The target is an EVE domain-containing protein from Thermococcus.

Target sequence: MGSLAKYWIETSGPPTIDYIGKILVSPADKGYWKNMEKVSKGDIVYHYITSKGPEPVRRSFIGKSTVKEPAVQYDLDGMLDYVQSIIGENWDSRWEEFAKNRWGDYETFYIVELENFQRFSPPIPLKILKGVFRPTPMYLRSAPMKLVTMLEKGI

Starting minibinder: MDEKDEKLIEIVISVIAKEYPEAKETVKNFDKDLYDYYDETKDITLDDVYQVFQKNSIGSDKEFKKVFEKIKKELNQ

Here is the predicted structure of the unmutated complex.
Amino acid sequence: MGSLAKYWIETSGPPTIDYIGKILVSPADKGYWKNMEKVSKGDIVYHYITSKGPEPVRRSFIGKSTVKEPAVQYDLDGMLDYVQSIIGENWDSRWEEFAKNRWGDYETFYIVELENFQRFSPPIPLKILKGVFRPTPMYLRSAPMKLVTMLEKGI
Amino acid sequence: MDEKDEKLIEIVISVIAKEYPEAKETVKNFDKDLYDYYDETKDITLDDVYQVFQKNSIGSDKEFKKVFEKIKKELNQ
């Protein structure tokens, strides 16, 4: 009997859209961000882009990734260095300013490494997921199996 | 926006602003996040409000319980 992969939803928009499918990033605490600790190697992450994202991907699932490495903790500077290494030449201060302004009181951060990003072609819009998916404020949450079934049919 | 949901959001923001008068930037972020979320779903529940409260680190769960009771009181007027 092997372990069963879990299914997650990541909710993203600017500025985090630049690393979708590569990493998950959050403060390290037990409250709002607690699901970051529950992610295991081999789990599946579906990527939902909010209305703040660009067309044609806004309000849509754009793809899925597999968890390569579960959460590793970094201090603020370590986390910023890691994210900069992922974004590369497209790095600007906007993400750093966001993180320092919103997360400046946190001492440690989780990073989850992802792999095997598979783009949905086309993106799967929220409007066809009525009854199986309701967006919530949560960054990372369990994906209901009804949603998983529908997203896998669209691949 | 539904008038009932608009009233709920306005009451929530008003109560939060009164409880945290020294944290104007945090309250502004909460306000923005709450409206952004409503725009995603076109509805809103108090559980959603709690999640936005936690996201913005406005206070502890104990503090939220006190704020929540004030919100309920305002809603019943």

All structures and changes in binding described here are computational predictions, not measurements.

## Trial 1: E25Q

E25, in the binder's second helix, has no lasting contact with the target. With E25Q, the design performs about the same as the start in silico. Glutamine finds no steady partner either, so the charge here probably matters little. The swap is not kept.

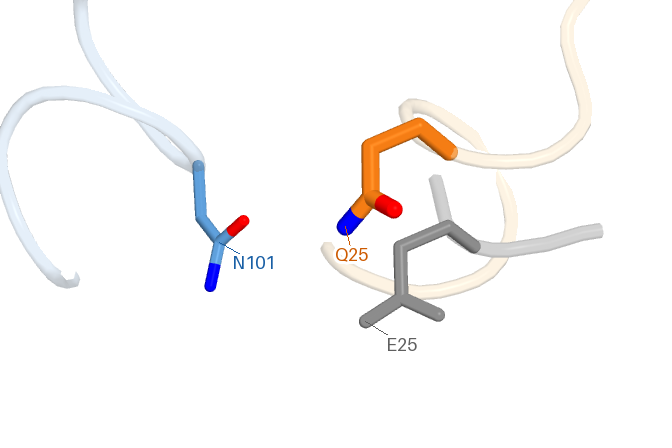
E25Q near target N101, with the old side chain in gray, the new one in orange and target residues in blue. Here and below, any dashes link polar atoms that lie close in one sampled model; the text follows the consensus of the predictions, so the two can differ.

## Trial 2: Q51L/V52W

In the binder's third helix, Q51 rests against target P137 and M138, and V52 against P137. The double swap underperforms the start by a wide margin in silico and is dropped. No reliable binding position emerges. Tryptophan may be too bulky for the space valine fills, but this trial cannot separate the swaps.

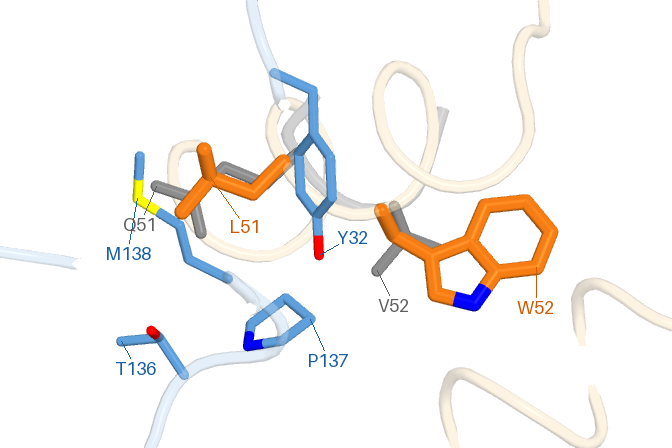
Q51L/V52W with target Y32, T136, P137 and M138.

## Trial 3: N29H/D36I

Both swaps are in the second helix, where binder N29 lies against target R102 and binder D36 forms a salt bridge with target K52. In silico, the variant badly underperforms the start and is discarded. Its placement on the target is uncertain. Isoleucine cannot pair with a lysine's charge, a plausible cost, though the histidine may contribute.

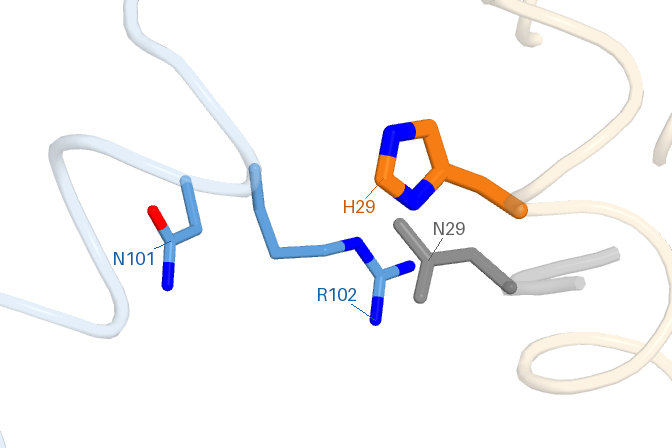
N29H with target N101 and R102.

## Trial 4: K55E

K55, in the binder's third helix, lies against target Y32 and close to the like charge of target R102. Reversing its charge makes the design underperform heavily in silico, and lysine stays. The model cannot place the variant with confidence. Lysine's long chain and positive tip may suit the aromatic ring well enough to outweigh any repulsion from the arginine.

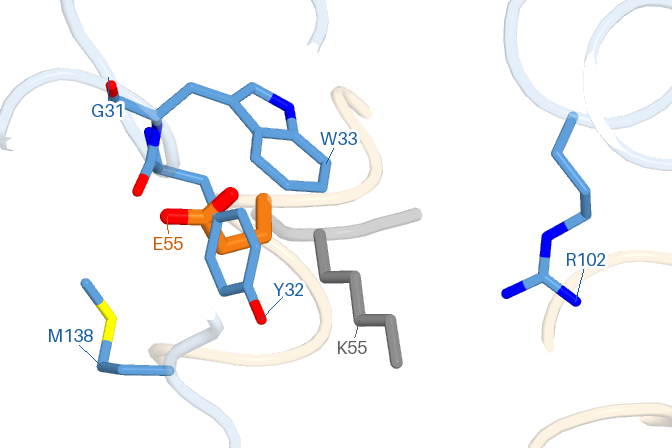
K55E laid onto the earlier design's pose, with target Y32, W33, R102 and M138.

## Trial 5: Q51L

Binder Q51, which contacts target P137 and M138, is now swapped alone. Q51L outperforms the start in silico and becomes the best design so far. Leucine sits against P137, and a nonpolar side chain likely suits the proline ring better than an amide does. This also points to V52W as the probable problem in trial 2.

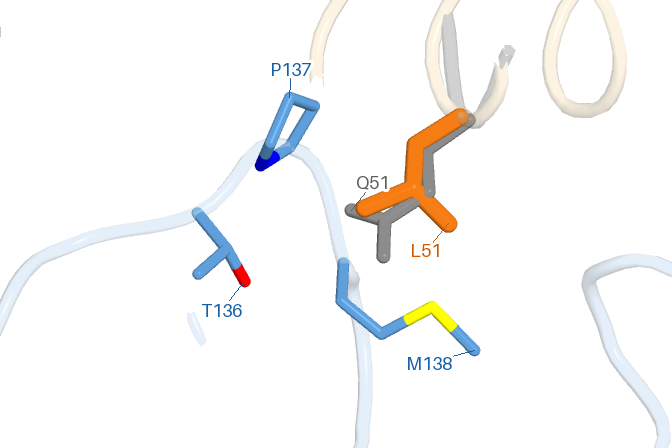
Q51L with target T136, P137 and M138.

## Trial 6: E40P

E40, late in the binder's second helix, hydrogen-bonds to target Y48 and S51, including the S51 backbone, and through its own backbone to target R59. It also lies against Y48, T50 and P135. E40P underperforms the best design so far by a large margin in silico and is dropped. No dependable complex is predicted. Proline cannot make the side-chain hydrogen bonds and may also distort the helix.

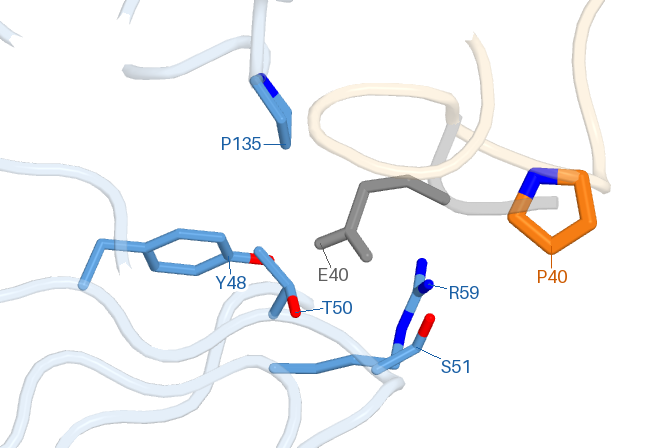
E40P laid onto the earlier design's pose, with target Y48, T50, S51, R59 and P135.

## Trial 7: D33E/D39S

In the second helix, binder D33 forms a salt bridge with target R102, while binder D39 only grazes target R59. Together the swaps underperform the best design so far in silico, and neither is kept. E33 retains the salt bridge and S39 still just brushes R59, so the contacts do not explain the decline.

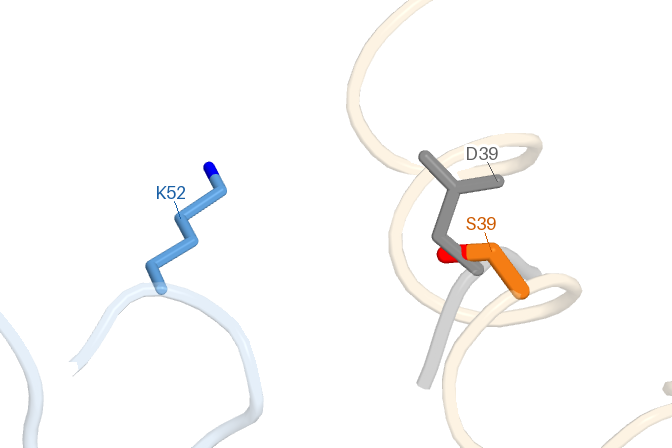
D39S with target K52.

## Trial 8: E40K

This swap puts a positive charge in place of binder E40, the hydrogen-bond partner of target Y48 and S51. The result underperforms the best design so far severely in silico and is set aside. The binder has no well-defined placement. Lysine cannot accept those hydrogen bonds and would sit near target R59, suggesting, along with E40P, that this site needs an acid.

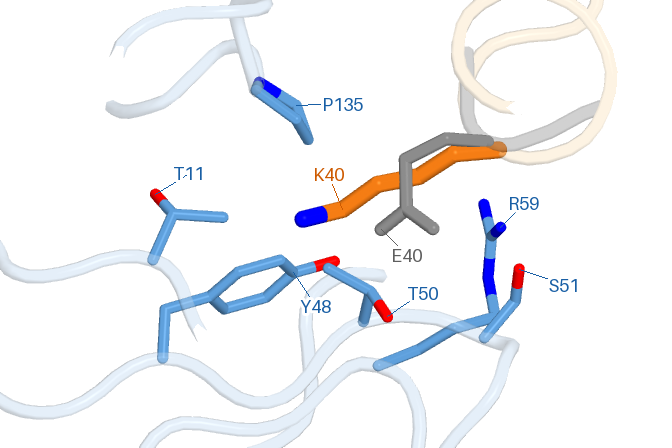
E40K laid onto the earlier design's pose, with target Y48, T50, S51, R59 and P135.

## Trial 9: E40D/D43E

Binder E40, bonded to target Y48, S51 and R59, is shortened. Binder D43, in the loop after the second helix and salt-bridged to target R134, is lengthened. The pair outperforms the Q51L design in silico, making Q51L/E40D/D43E the best design so far.

D40 keeps hydrogen bonds to Y48 and the S51 backbone, as well as the backbone link to R59, and adds a salt bridge with R59. E43 still pairs with R134, and binder D39 gains a salt bridge with target K52. Better charge pairing is a likely reason, though this trial credits neither swap alone.

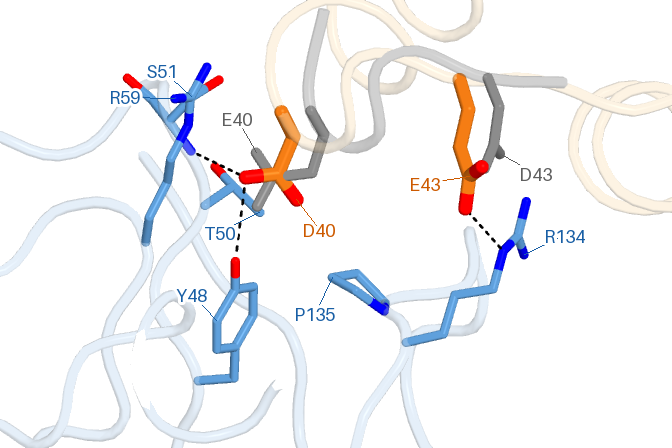
E40D/D43E with target Y48, T50, S51, R59, R134 and P135.

## Trial 10: Y37H

Y37, in the binder's second helix, lies along target P135, T136 and P137 and hydrogen-bonds to R134 and the P135 backbone. Y37H greatly underperforms the best design so far in silico, so tyrosine stays. The predicted complex is unreliable. Histidine is smaller and more polar, and probably cannot both cover this proline-rich loop and reach the same hydrogen-bond partners.

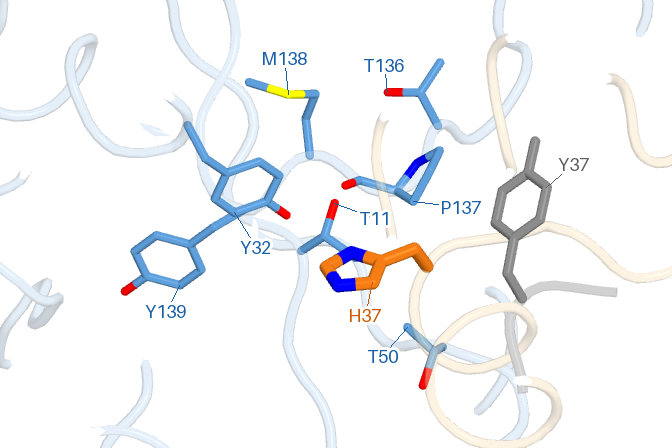
Y37H laid onto the earlier design's pose, with target Y32, T50, T136, P137 and M138.

## Trial 11: E25Q

In the best design so far, binder E25 touches and hydrogen-bonds to target N101. Swapping it for glutamine leaves performance essentially level in silico, and the swap is not carried forward. Q25 has no lasting contact, and binder N29 loses a hydrogen bond to target R102. These bonds at the edge of the interface appear to contribute little.

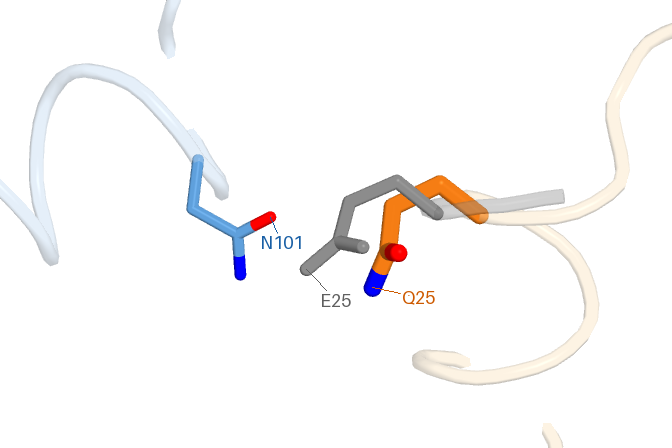
E25Q with target N101.

## Trial 12: N29Q/D40S

Binder N29 hydrogen-bonds to target N101 and R102, and binder D40 engages target Y48, T50, S51 and R59. In silico, this variant strongly underperforms the best design so far and is discarded. The model gives no trustworthy arrangement. Serine cannot form the salt bridge with R59, which fits the earlier losses without an acid at 40, but N29Q may share the cost.

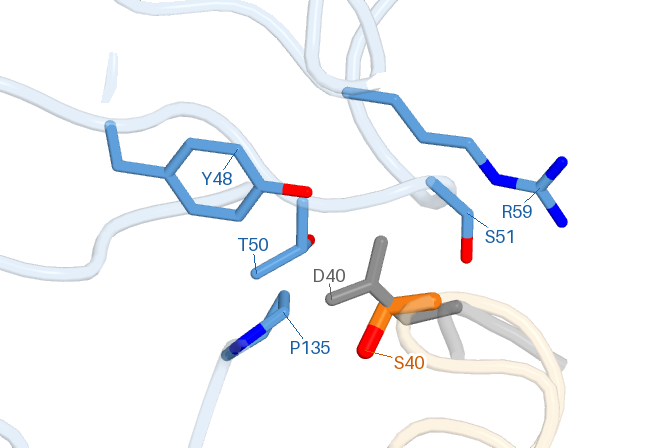
D40S laid onto the earlier design's pose, with target Y48, T50, S51, R59 and P135.

## Trial 13: D33E/L51D

Binder D33 pairs with target R102, and binder L51 sits against target P137. The combination underperforms the best design so far by a long way in silico and is not kept. Where it binds is unclear. A charge against the nonpolar proline is probably unfavorable, although D33E was also part of the weaker design in trial 7.

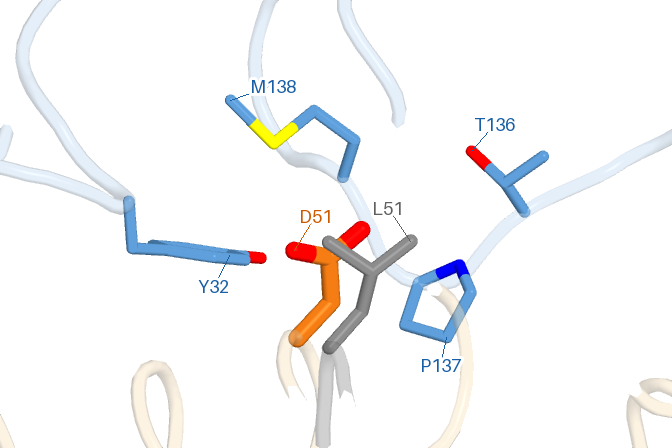
L51D with target Y32, T136, P137 and M138.

## Trial 14: D33Q

Here the only swap is at binder D33, the salt-bridge partner of target R102. D33Q sharply underperforms the best design so far in silico and is dropped. No convincing binding position is found. A neutral amide cannot form the salt bridge, so the charge likely matters. Length may matter too, since neither design carrying glutamate here did well.

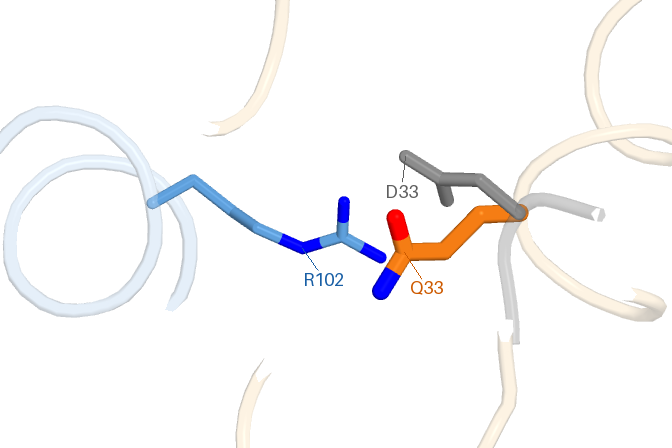
D33Q laid onto the earlier design's pose, with target R102.

## Trial 15: D36V

Binder D36 lies against target K52 and pairs with its charge. With valine there, the design underperforms the best design so far by a wide margin in silico, and aspartate stays. The variant cannot be placed reliably. Like isoleucine in trial 3, valine removes the charge and puts a beta-branched residue in a helix, and either effect could be responsible.

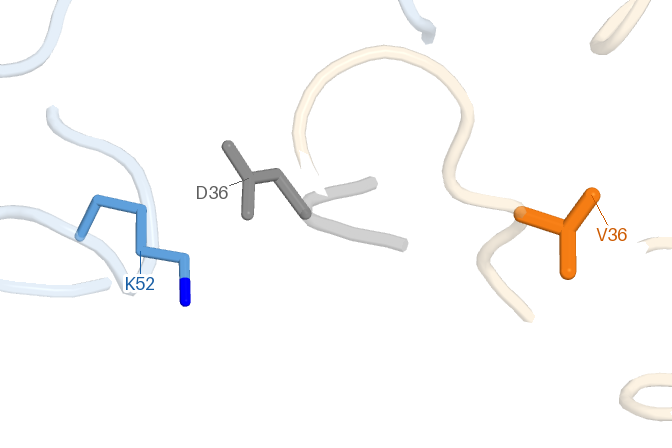
D36V laid onto the earlier design's pose, with target K52.

## Trial 16: E43D/K55Q

Binder E43 forms a salt bridge with target R134, and binder K55 rests on target Y32. The variant heavily underperforms the best design so far in silico and is discarded.

The binder shifts on the target. D43 reaches R134 through a backbone hydrogen bond in place of the salt bridge, Q55 moves to target K38, M138 and S142, and binder N29 loses contact with target R102. Binder T26 and F30 now meet Y32. Because D43 supported the original arrangement in earlier designs, K55Q is the likelier cause, though it is not isolated.

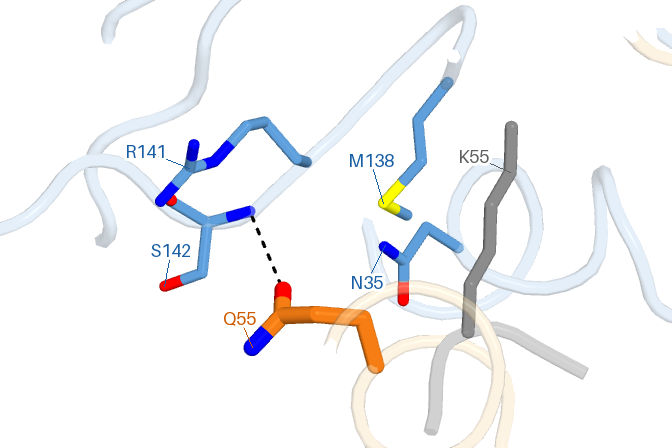
K55Q with the old binder laid onto the new pose, alongside target N35, M138, R141 and S142.

## Trial 17: D40E

This swap lengthens binder D40, which hydrogen-bonds to target Y48 and the S51 backbone and forms a salt bridge with target R59. D40E underperforms the best design so far in silico and is not kept. Glutamate retains the hydrogen bonds but loses the R59 salt bridge, and binder D39 no longer pairs with target K52. With E43 unchanged, this isolates a preference for aspartate, whose shorter reach seems to position the charge better.

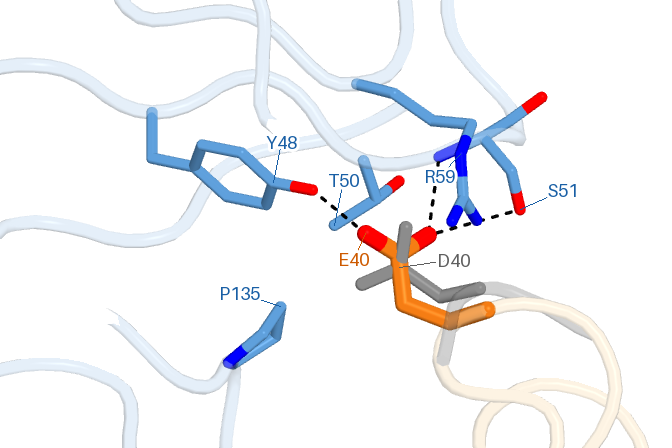
D40E with target Y48, T50, S51, R59 and P135.

## Trial 18: L51I/K55L

In the third helix, binder L51 contacts target P137 and binder K55 contacts target Y32. In silico, the pair greatly underperforms the best design so far, and both swaps are dropped. I51 touches target Y32, P137 and M138, and L55 touches target Y32 and W33, so the broader contacts do not account for the loss. Every variant lacking K55 has fared poorly, which suggests lysine matters, though isoleucine may also be at fault.

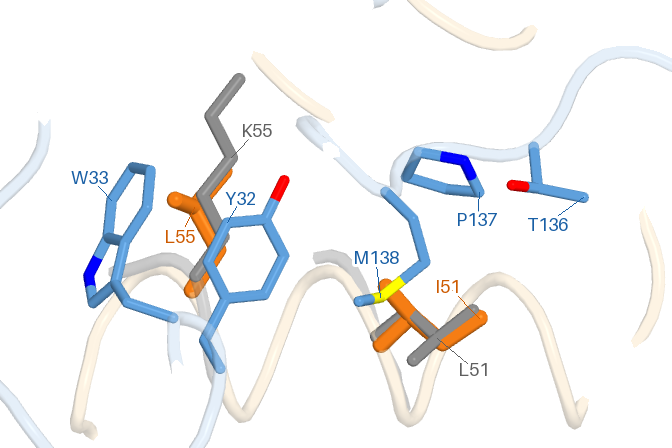
L51I/K55L with target Y32, W33, T136, P137 and M138.

## Trial 19: T41A

T41, at the end of the binder's second helix, lies against target P135. T41A outperforms the best design so far in silico and is kept. Alanine still contacts P135. Binder K42 now rests against target R59 without its earlier like-charge proximity, while binder D39 loses its backbone hydrogen bond to R59. A small, nonpolar, helix-favoring residue may let this end of the helix settle more comfortably.

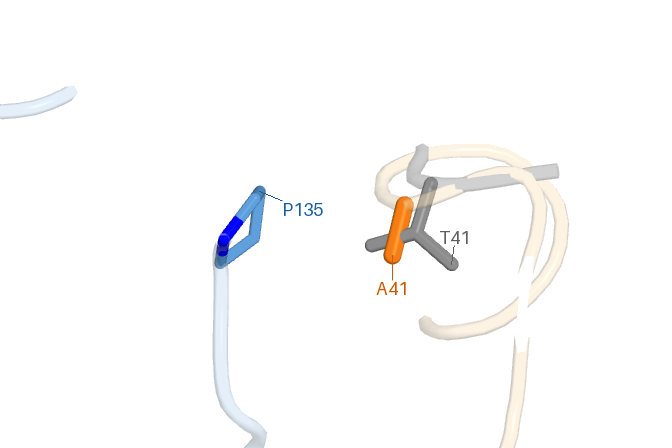
T41A with target P135.

## The final design

The best design overall carries E40D/T41A/D43E/Q51L. It outperforms the start by a large margin in silico, and its interface is predicted with confidence.

Final sequence: MDEKDEKLIEIVISVIAKEYPEAKETVKNFDKDLYDYYDDAKEITLDDVYLVFQKNSIGSDKEFKKVFEKIKKELNQ

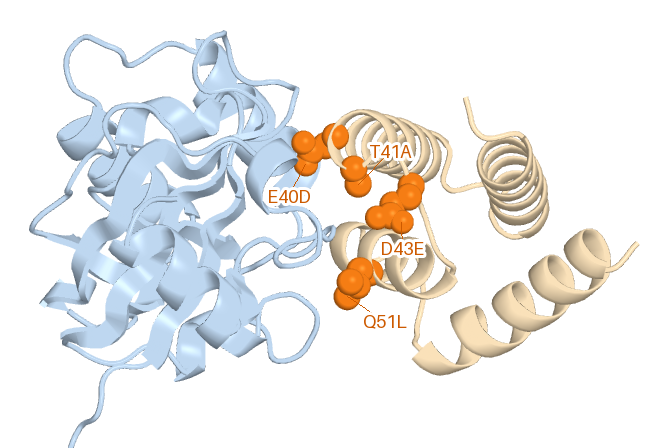
The final complex, with the target in pale blue, the binder in pale orange and side chains that differ from the start as orange spheres.

## What this target wants

The predictions favor acids facing the target's basic residues: binder D33 at R102, D36 at K52, D40 at R59, and E43 and D48 at R134. Position 40 also hydrogen-bonds to target Y48 and S51, and does better with aspartate than glutamate. The benefit of E43 was not isolated, and D48 was never varied.

Around the target's P135 to M138 loop, the model prefers closely fitting, largely nonpolar side chains: binder Y37 with its hydrogen-bonding hydroxyl, a small A41, L51 and V52. It also favors lysine at binder position 55, against target Y32. Binder position 25 accepts glutamate or glutamine about equally.

The swaps predicted to be costly are those that remove the acid at binder position 33, 36 or 40, replace Y37 with histidine, or reverse the charge at 55. A bulky residue at 52 and a charge at 51 also look unfavorable, though both were tried only alongside another swap.